Designing a minibinder against a Planctomycetaceae ribosomal subunit interface protein

This site on the ribosomal subunit interface protein poses a mixed chemical problem. One helix presents leucine, valine and proline right beside a glutamine and a lysine, so a binder has to cover a greasy surface while accommodating an amide and a positive charge. Nothing here is measured in a lab: structures and outcomes alike are computed.

Target: MRVLCDIDKTLPTLVRPVAEQKTASKLDRFAESVEEVHVMVKDLNGPKGGIDTECQIRVRLRNMPPVIVQQRSESIGKALYNALERASRNVARSIEKQTQRLHGANRRLPRTA

Starting binder: MSEEERMVEKIKRIIRNITRNLSKESAEKKLEKIFKYVTKNFKDPENKDELWDFFLEKAEKLQ

A model of the two together, with the target as the first chain:
């Protein structure tokens, strides 16, 4: 699973390695289905101390449509946390739907006797 | 309480002192060492996630 983080240059340099680790940790359980995760964090020039931050996460999935989520918050941590939570739920739902389609396709297979 | 859980509160205090008491450049260098320490030594993802949320909160205010 490849993780790419594009962090706004106005944000502290240590945001990137923390974001990389939080992303990998949150989505690692889906690694067999995830080809790439692209995390973008932008500073929307909010008031100092109440930063308007936008976090977009795009998850490229194997043999499934990508998952794209976007979250805005007053802080980097909340924007990233909320975006990762939504991405995780949406990825899990996509995998479950694919699993149900495969099980449905095989549900009535005849047994050879 | 696990030893790792006790260490969460100790690391938070260290991060707070670093960001409160040092220049931006000095604080960033020490925060990098804290990041490497937590990455290597913490195993529980919930503890790491709590530390990373606190870390981002304090690093954001260095500017």
């Amino acid at each position: 699973m490849r993780v790419l983080c594009d962090i706004d240059k106005t944000l502290p340099t240590l945001v990137r390695p923390v974001a990389e680790q939080k992303t990998a940790s949150k989505l690692d359980r889906f690694a067999e289905s995830v080809e790439e995760v692209h995390v973008m964090v932008k500073d929307l020039n909010g008031p100092k101390g109440g930063i308007d931050t936008e976090c977009q996460i795009r998850v490229r999935l194997r043999n499934m449509p990508p998952v794209i989520v976007q979250q805005r918050s007053e802080s980097i941590g909340k924007a990233l946390y909320n975006a990762l939570e939504r991405a995780s739920r949406n990825v899990a739902r996509s995998i479950e739907k694919q699993t149900q389609r495969l099980h449905g396709a095989n549900r009535r297979l005849p047994r050879t006797a | 309480m696990s030893e790792e859980e006790r260490m969460v509160e100790k690391i938070k205090r260290i991060i707070r002192n670093i960001t409160r008491n040092l220049s931006k450049e000095s604080a960033e260098k020490k925060l990098e060492k804290i990041f490497k320490y937590v990455t290597k030594n913490f195993k529980d993802p919930e503890n790491k996630d709590e530390l990373w949320d606190f870390f981002l909160e304090k690093a954001e205010k260095l500017q």

The binder's second helix brings Glu32, Phe35 and Thr39 to the site, and its third brings Asp49, Trp52, Asp53, Phe55, Leu56 and Glu60. Each candidate edits the parent, the best design so far, and is compared with it. Edits are discarded unless stated otherwise.

Candidate 1. Asp49Leu/Trp52Tyr, in helix 3, is predicted to impair binding. Leu49 only rests against target Lys22, where aspartate forms a salt bridge. Tyr52 keeps tryptophan's packing on target Val18, Gln21 and Lys22, but neither it nor binder Thr39 hydrogen-bonds to Gln21 any longer. Either edit could be responsible.

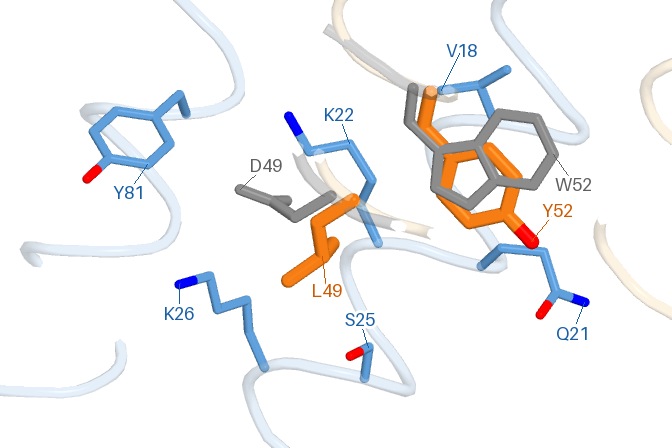
Trp52Tyr and Asp49Leu near target Val18, Gln21 and Lys22, with old side chains gray, new ones orange and target residues blue. These views use one predicted model apiece and draw its polar contacts as dashes; only those that persist from model to model count as bonds in the text.

Candidate 2. Phe35Pro/Glu60Leu gives a large predicted loss, with no reliable bound structure. In the parent, Phe35 covers target Pro17, Val18 and Gln21, while Glu60 lies against target Ile51, Ser75 and Ile76 and hydrogen-bonds to the Ile76 backbone. Proline may distort helix 2 and leucine's side chain cannot hydrogen-bond, but the effects are not separated.

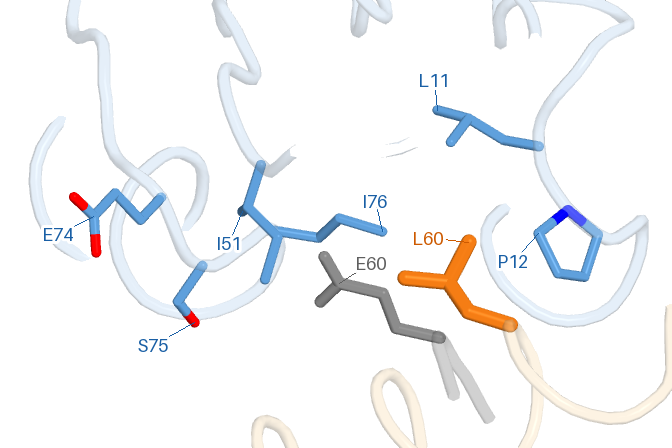
Glu60Leu beside target Ile51, Ser75 and Ile76.

Candidate 3. Thr39Asp, in helix 2, is predicted to be damaging. Aspartate hydrogen-bonds to target Gln21 as threonine does, although binder Trp52 loses its bond to that residue. A charged group may be costly to shield from water here.

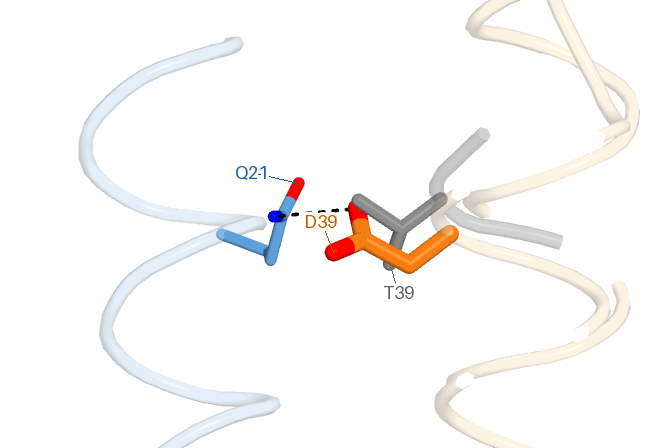
Thr39Asp next to target Gln21.

Candidate 4. Phe55Tyr is predicted to be tolerated, with no real change. The helix 3 ring stays on target Leu14 and Val18 and also reaches Val15. There seems to be room for a hydroxyl but little reward for it.

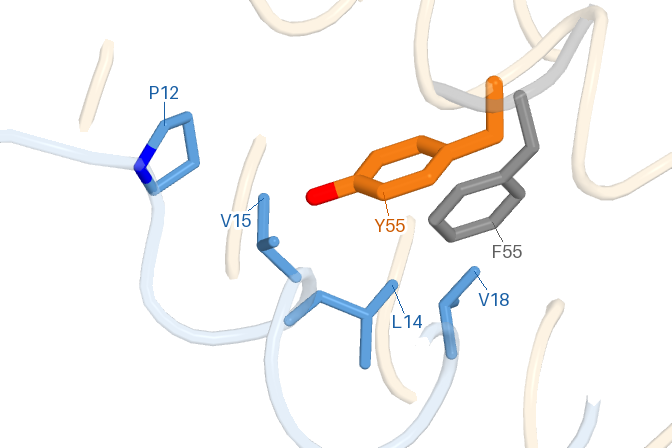
Phe55Tyr with target Leu14, Val15 and Val18.

Candidate 5. Trp52Arg brings a predicted loss. Arginine reproduces the packing on target Val18, Gln21 and Lys22, and even the hydrogen bond to Gln21. A flexible chain probably covers this surface less well than a broad indole ring, and it puts positive charge near the lysine.

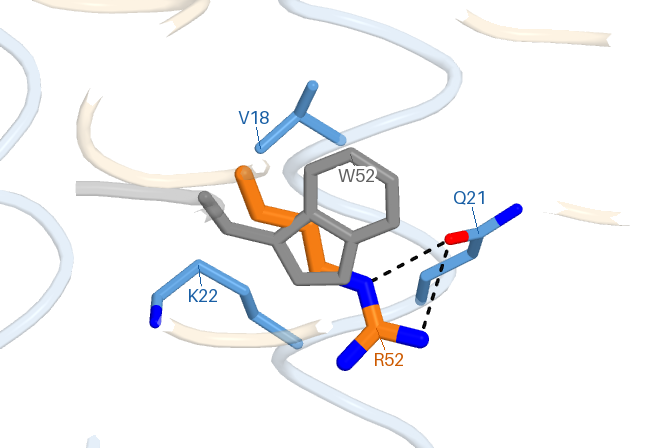
Trp52Arg against target Val18, Gln21 and Lys22.

Candidate 6. Glu28Asp/Leu56Val is predicted to impair binding severely, and no dependable binding mode emerges. The parent's Glu28, in helix 2, only grazes target Leu14, whereas Leu56, in helix 3, sits on target Val15 and Val18. Both replacements are shorter and less suited to a helix, and either could matter.

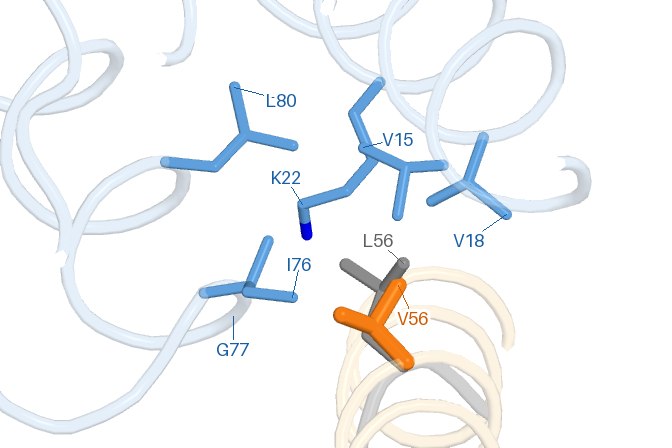
Leu56Val near target Val15 and Val18.

Candidate 7. With Glu28Arg, the predicted loss is large, and the binder cannot be placed with confidence. Glutamate's faint contact with target Leu14 does not explain this. The charge reversal might unsettle the binder's own lysine-rich helix 2, and the result cautions against blaming valine alone in candidate 6.

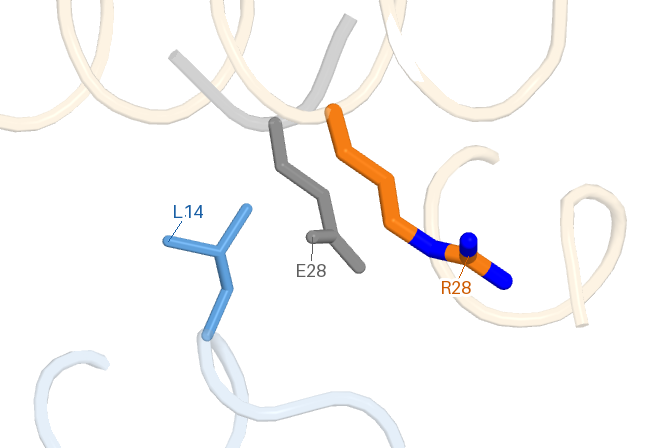
Glu28Arg near target Leu14.

Candidate 8. Thr39Ala/Trp52His is predicted to be strongly damaging. Alanine hardly reaches target Gln21, and histidine keeps target Val18 and Gln21 but leaves Lys22. Neither hydrogen-bonds to Gln21. Shrinking both side chains plausibly leaves this patch poorly covered.

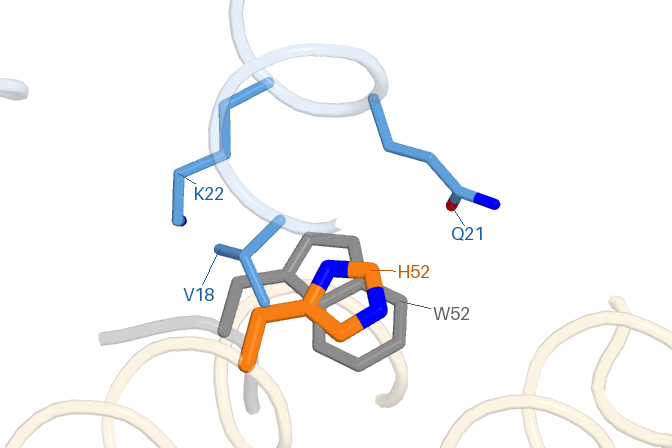
Trp52His with target Val18, Gln21 and Lys22.

Candidate 9. Phe35Trp produces a large predicted loss and no trustworthy model of the complex. Phenylalanine fits against target Pro17, Val18 and Gln21, and the larger ring system may be too bulky for that space.

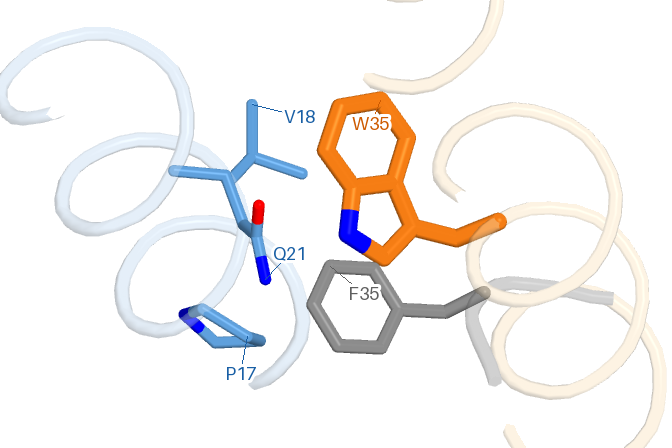
Phe35Trp over target Pro17, Val18 and Gln21.

Candidate 10. Lys48Gln/Glu60Phe, in helix 3, is predicted to impair binding greatly. Gln48 hydrogen-bonds to target Gln21, which lysine only brushes. Phe60 reaches target Leu11 and Pro12 but gives up the bond to the Ile76 backbone. Meanwhile, binder Trp52 comes off Gln21 and Lys22, and binder Thr39 loses its hydrogen bond. The new contacts appear to come with a shift that weakens the existing interface.

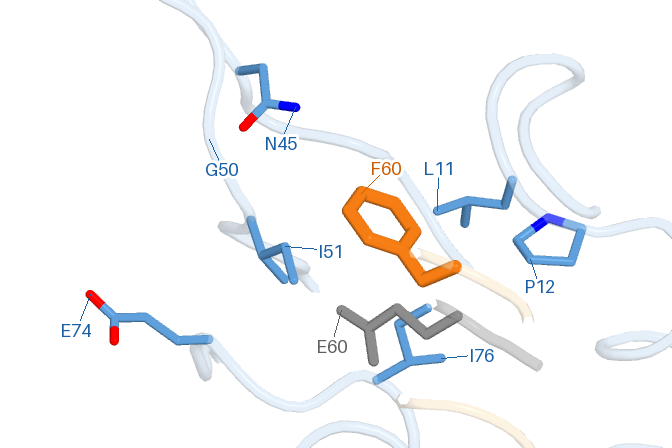
Glu60Phe among target Leu11, Pro12, Ile51 and Ile76.

Candidate 11. Thr39Val is predicted to improve binding, and this design becomes the parent. A methyl replaces the hydroxyl, so the residue packs against target Gln21 instead of hydrogen-bonding to it. Binder Trp52 also loses its bond to Gln21, and binder Phe55 withdraws from target Val18. Together with the aspartate result, this suggests that nonpolar packing serves position 39 better than a hydrogen bond.

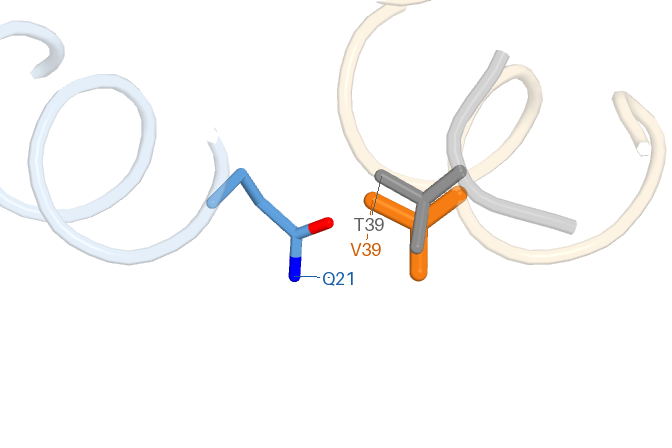
Thr39Val beside target Gln21.

Candidate 12. Phe35Gln causes a large predicted loss, leaving the binder's placement uncertain. In this parent the ring spans target Leu14, Pro17, Val18 and Gln21. A polar, flexible amide is probably a poor cover for that mostly greasy surface, and the tryptophan result suggests that shape matters too.

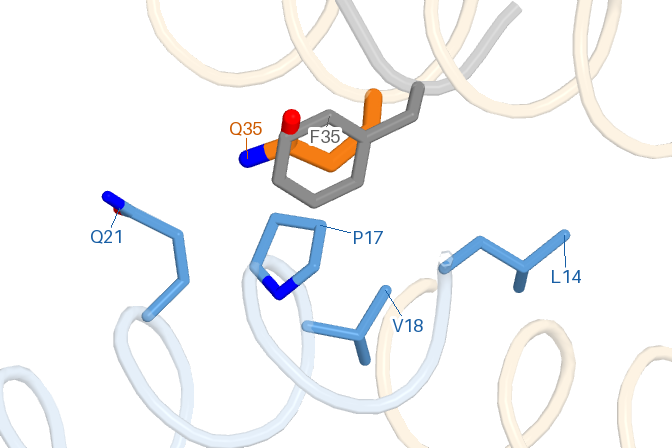
Phe35Gln with target Leu14, Pro17, Val18 and Gln21.

Candidate 13. Gln63Phe, at the binder's C-terminus, is predicted to be damaging. Phenylalanine settles on target Leu11 and Pro12, where glutamine has no stable contact in the parent. The added packing does not account for a loss.

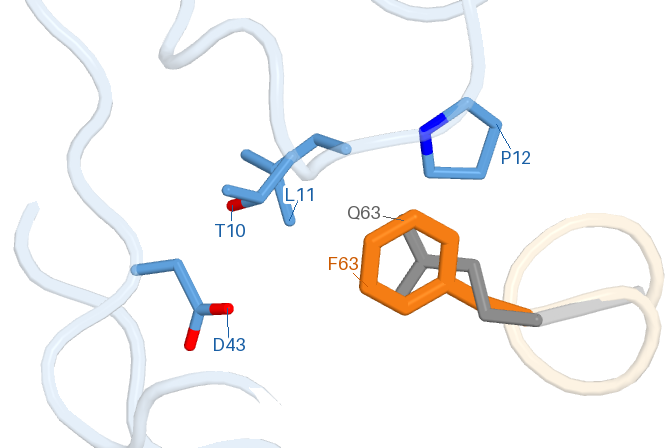
Gln63Phe near target Leu11 and Pro12.

Candidate 14. Asp49Leu is predicted to impair binding sharply. The salt bridge to target Lys22 disappears, and leucine makes only glancing contact with Lys22 and Ser25. This isolates an edit from candidate 1, though on a different parent, and points to the value of charge pairing here.

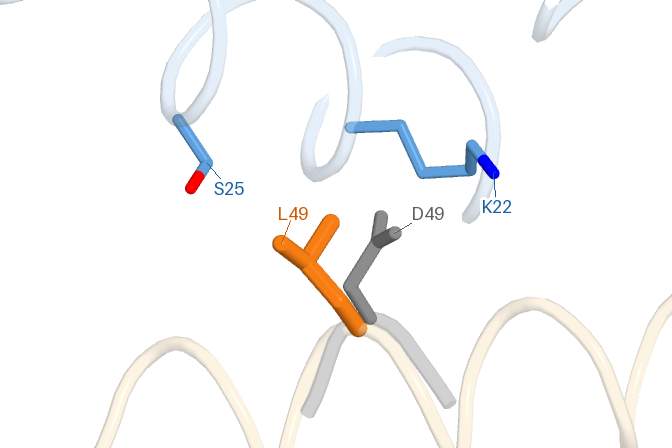
Asp49Leu near target Lys22 and Ser25.

Candidate 15. Phe55Leu yields a predicted gain and is carried forward. Both side chains pack on target Leu14, so the contacts alone do not explain the difference. An aromatic ring seems unnecessary here, and leucine may fit more easily or steady helix 3.

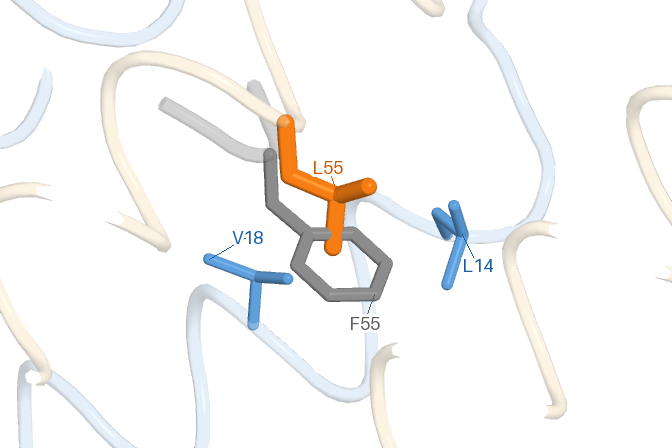
Phe55Leu with target Leu14 and Val18.

Candidate 16. For Asp53Ala/Leu56Met, the predicted loss is large. Alanine gives up aspartate's salt bridge to target Lys22 and just skims target Tyr81. Methionine retains leucine's contacts with target Val15 and Val18 and adds Ile76. The missing charge is a plausible cause, but neither edit is tested alone.

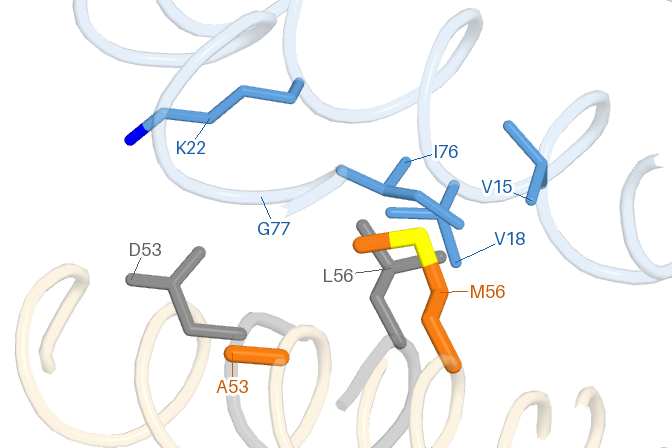
Leu56Met and Asp53Ala near target Val15, Val18, Lys22 and Ile76.

Candidate 17. Glu46Asp is predicted to leave binding essentially unchanged. This helix 3 position makes no lasting contact with the target in either form, and its negative charge is preserved.

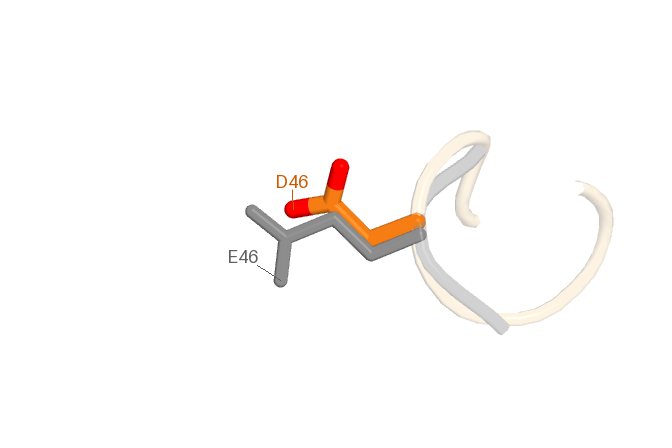
Glu46Asp, with no target residue close enough to draw.

Candidate 18. Asp49Ser/Leu55Ile is predicted to be very damaging. Serine replaces the salt bridge to target Lys22 with a hydrogen bond, while isoleucine stays on target Leu14. The loss fits a need for charge at position 49, although isoleucine's branching near the backbone could also strain the helix.

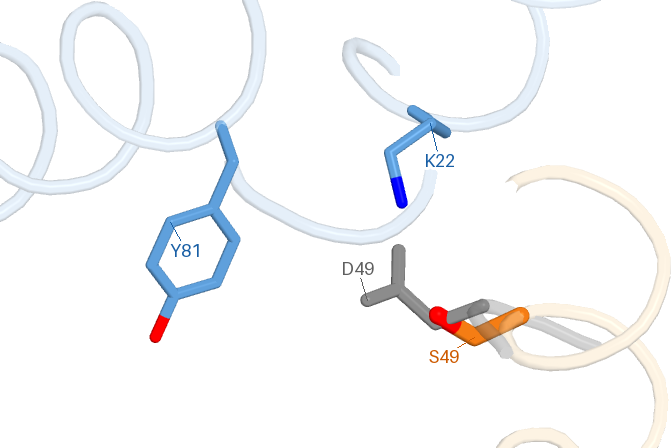
Asp49Ser near target Lys22 and Tyr81.

Candidate 19. Glu9Ile/Phe54Leu is predicted to be advantageous, and both edits are kept. Neither position 9 in helix 1 nor position 54 in helix 3 steadily touches the target, before or after. Better packing within the binder is possible, but the contacts offer no explanation and neither edit can be credited alone.

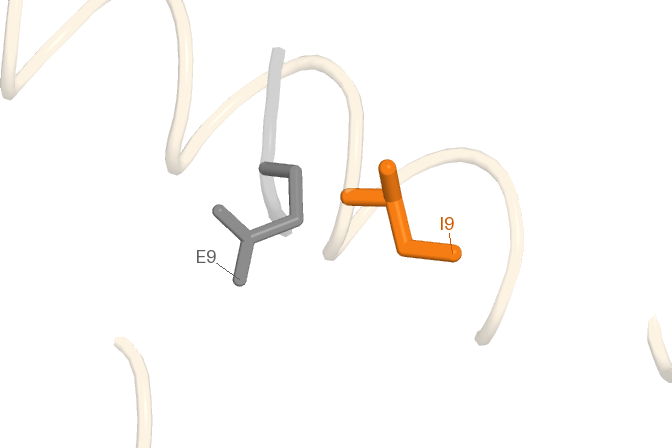
Glu9Ile, with no target residue near enough to show.

The best design is candidate 19, which carries Glu9Ile/Thr39Val/Phe54Leu/Phe55Leu. It shows a large predicted gain over the start, and its interface is modelled with confidence.

Final binder: MSEEERMVIKIKRIIRNITRNLSKESAEKKLEKIFKYVVKNFKDPENKDELWDLLLEKAEKLQ

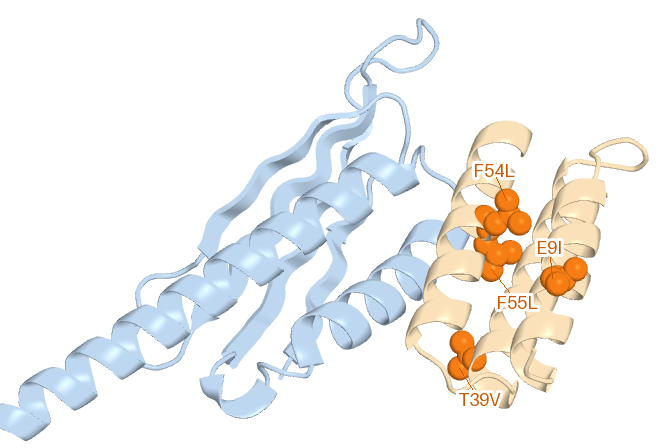
The final complex, with the target pale blue, the binder pale orange and side chains that differ from the start as orange spheres.

The predictions favor close nonpolar coverage of the target helix from Leu14 to Gln21. Binder Phe35 spans Leu14, Pro17, Val18 and Gln21, and both a larger and a more polar replacement bring large predicted losses. Trp52 covers Val18, Gln21 and Lys22, and Leu56 covers Val15 and Val18, although the latter is only tested in paired edits. Valine is preferred at position 39, against Gln21, and leucine at position 55, against Leu14.

Beside this patch, the predictions favor negative charge around target Lys22, supplied by binder Asp49 and Asp53, with the clearer evidence for Asp49. At the other end, binder Glu60 hydrogen-bonds to the target's Ile76 backbone despite lying near the like-charged target Asp52. Binder Ala59 and Gln63 rest on target Pro12, and Gln63 now bonds to the target's Thr10 backbone.

The predictions argue against removing the acids that face Lys22, putting aspartate at binder position 39 or arginine at 28 or 52, and adding phenylalanine near the C-terminus. Extra contacts do not by themselves bring a predicted gain, and positions away from the interface can still matter.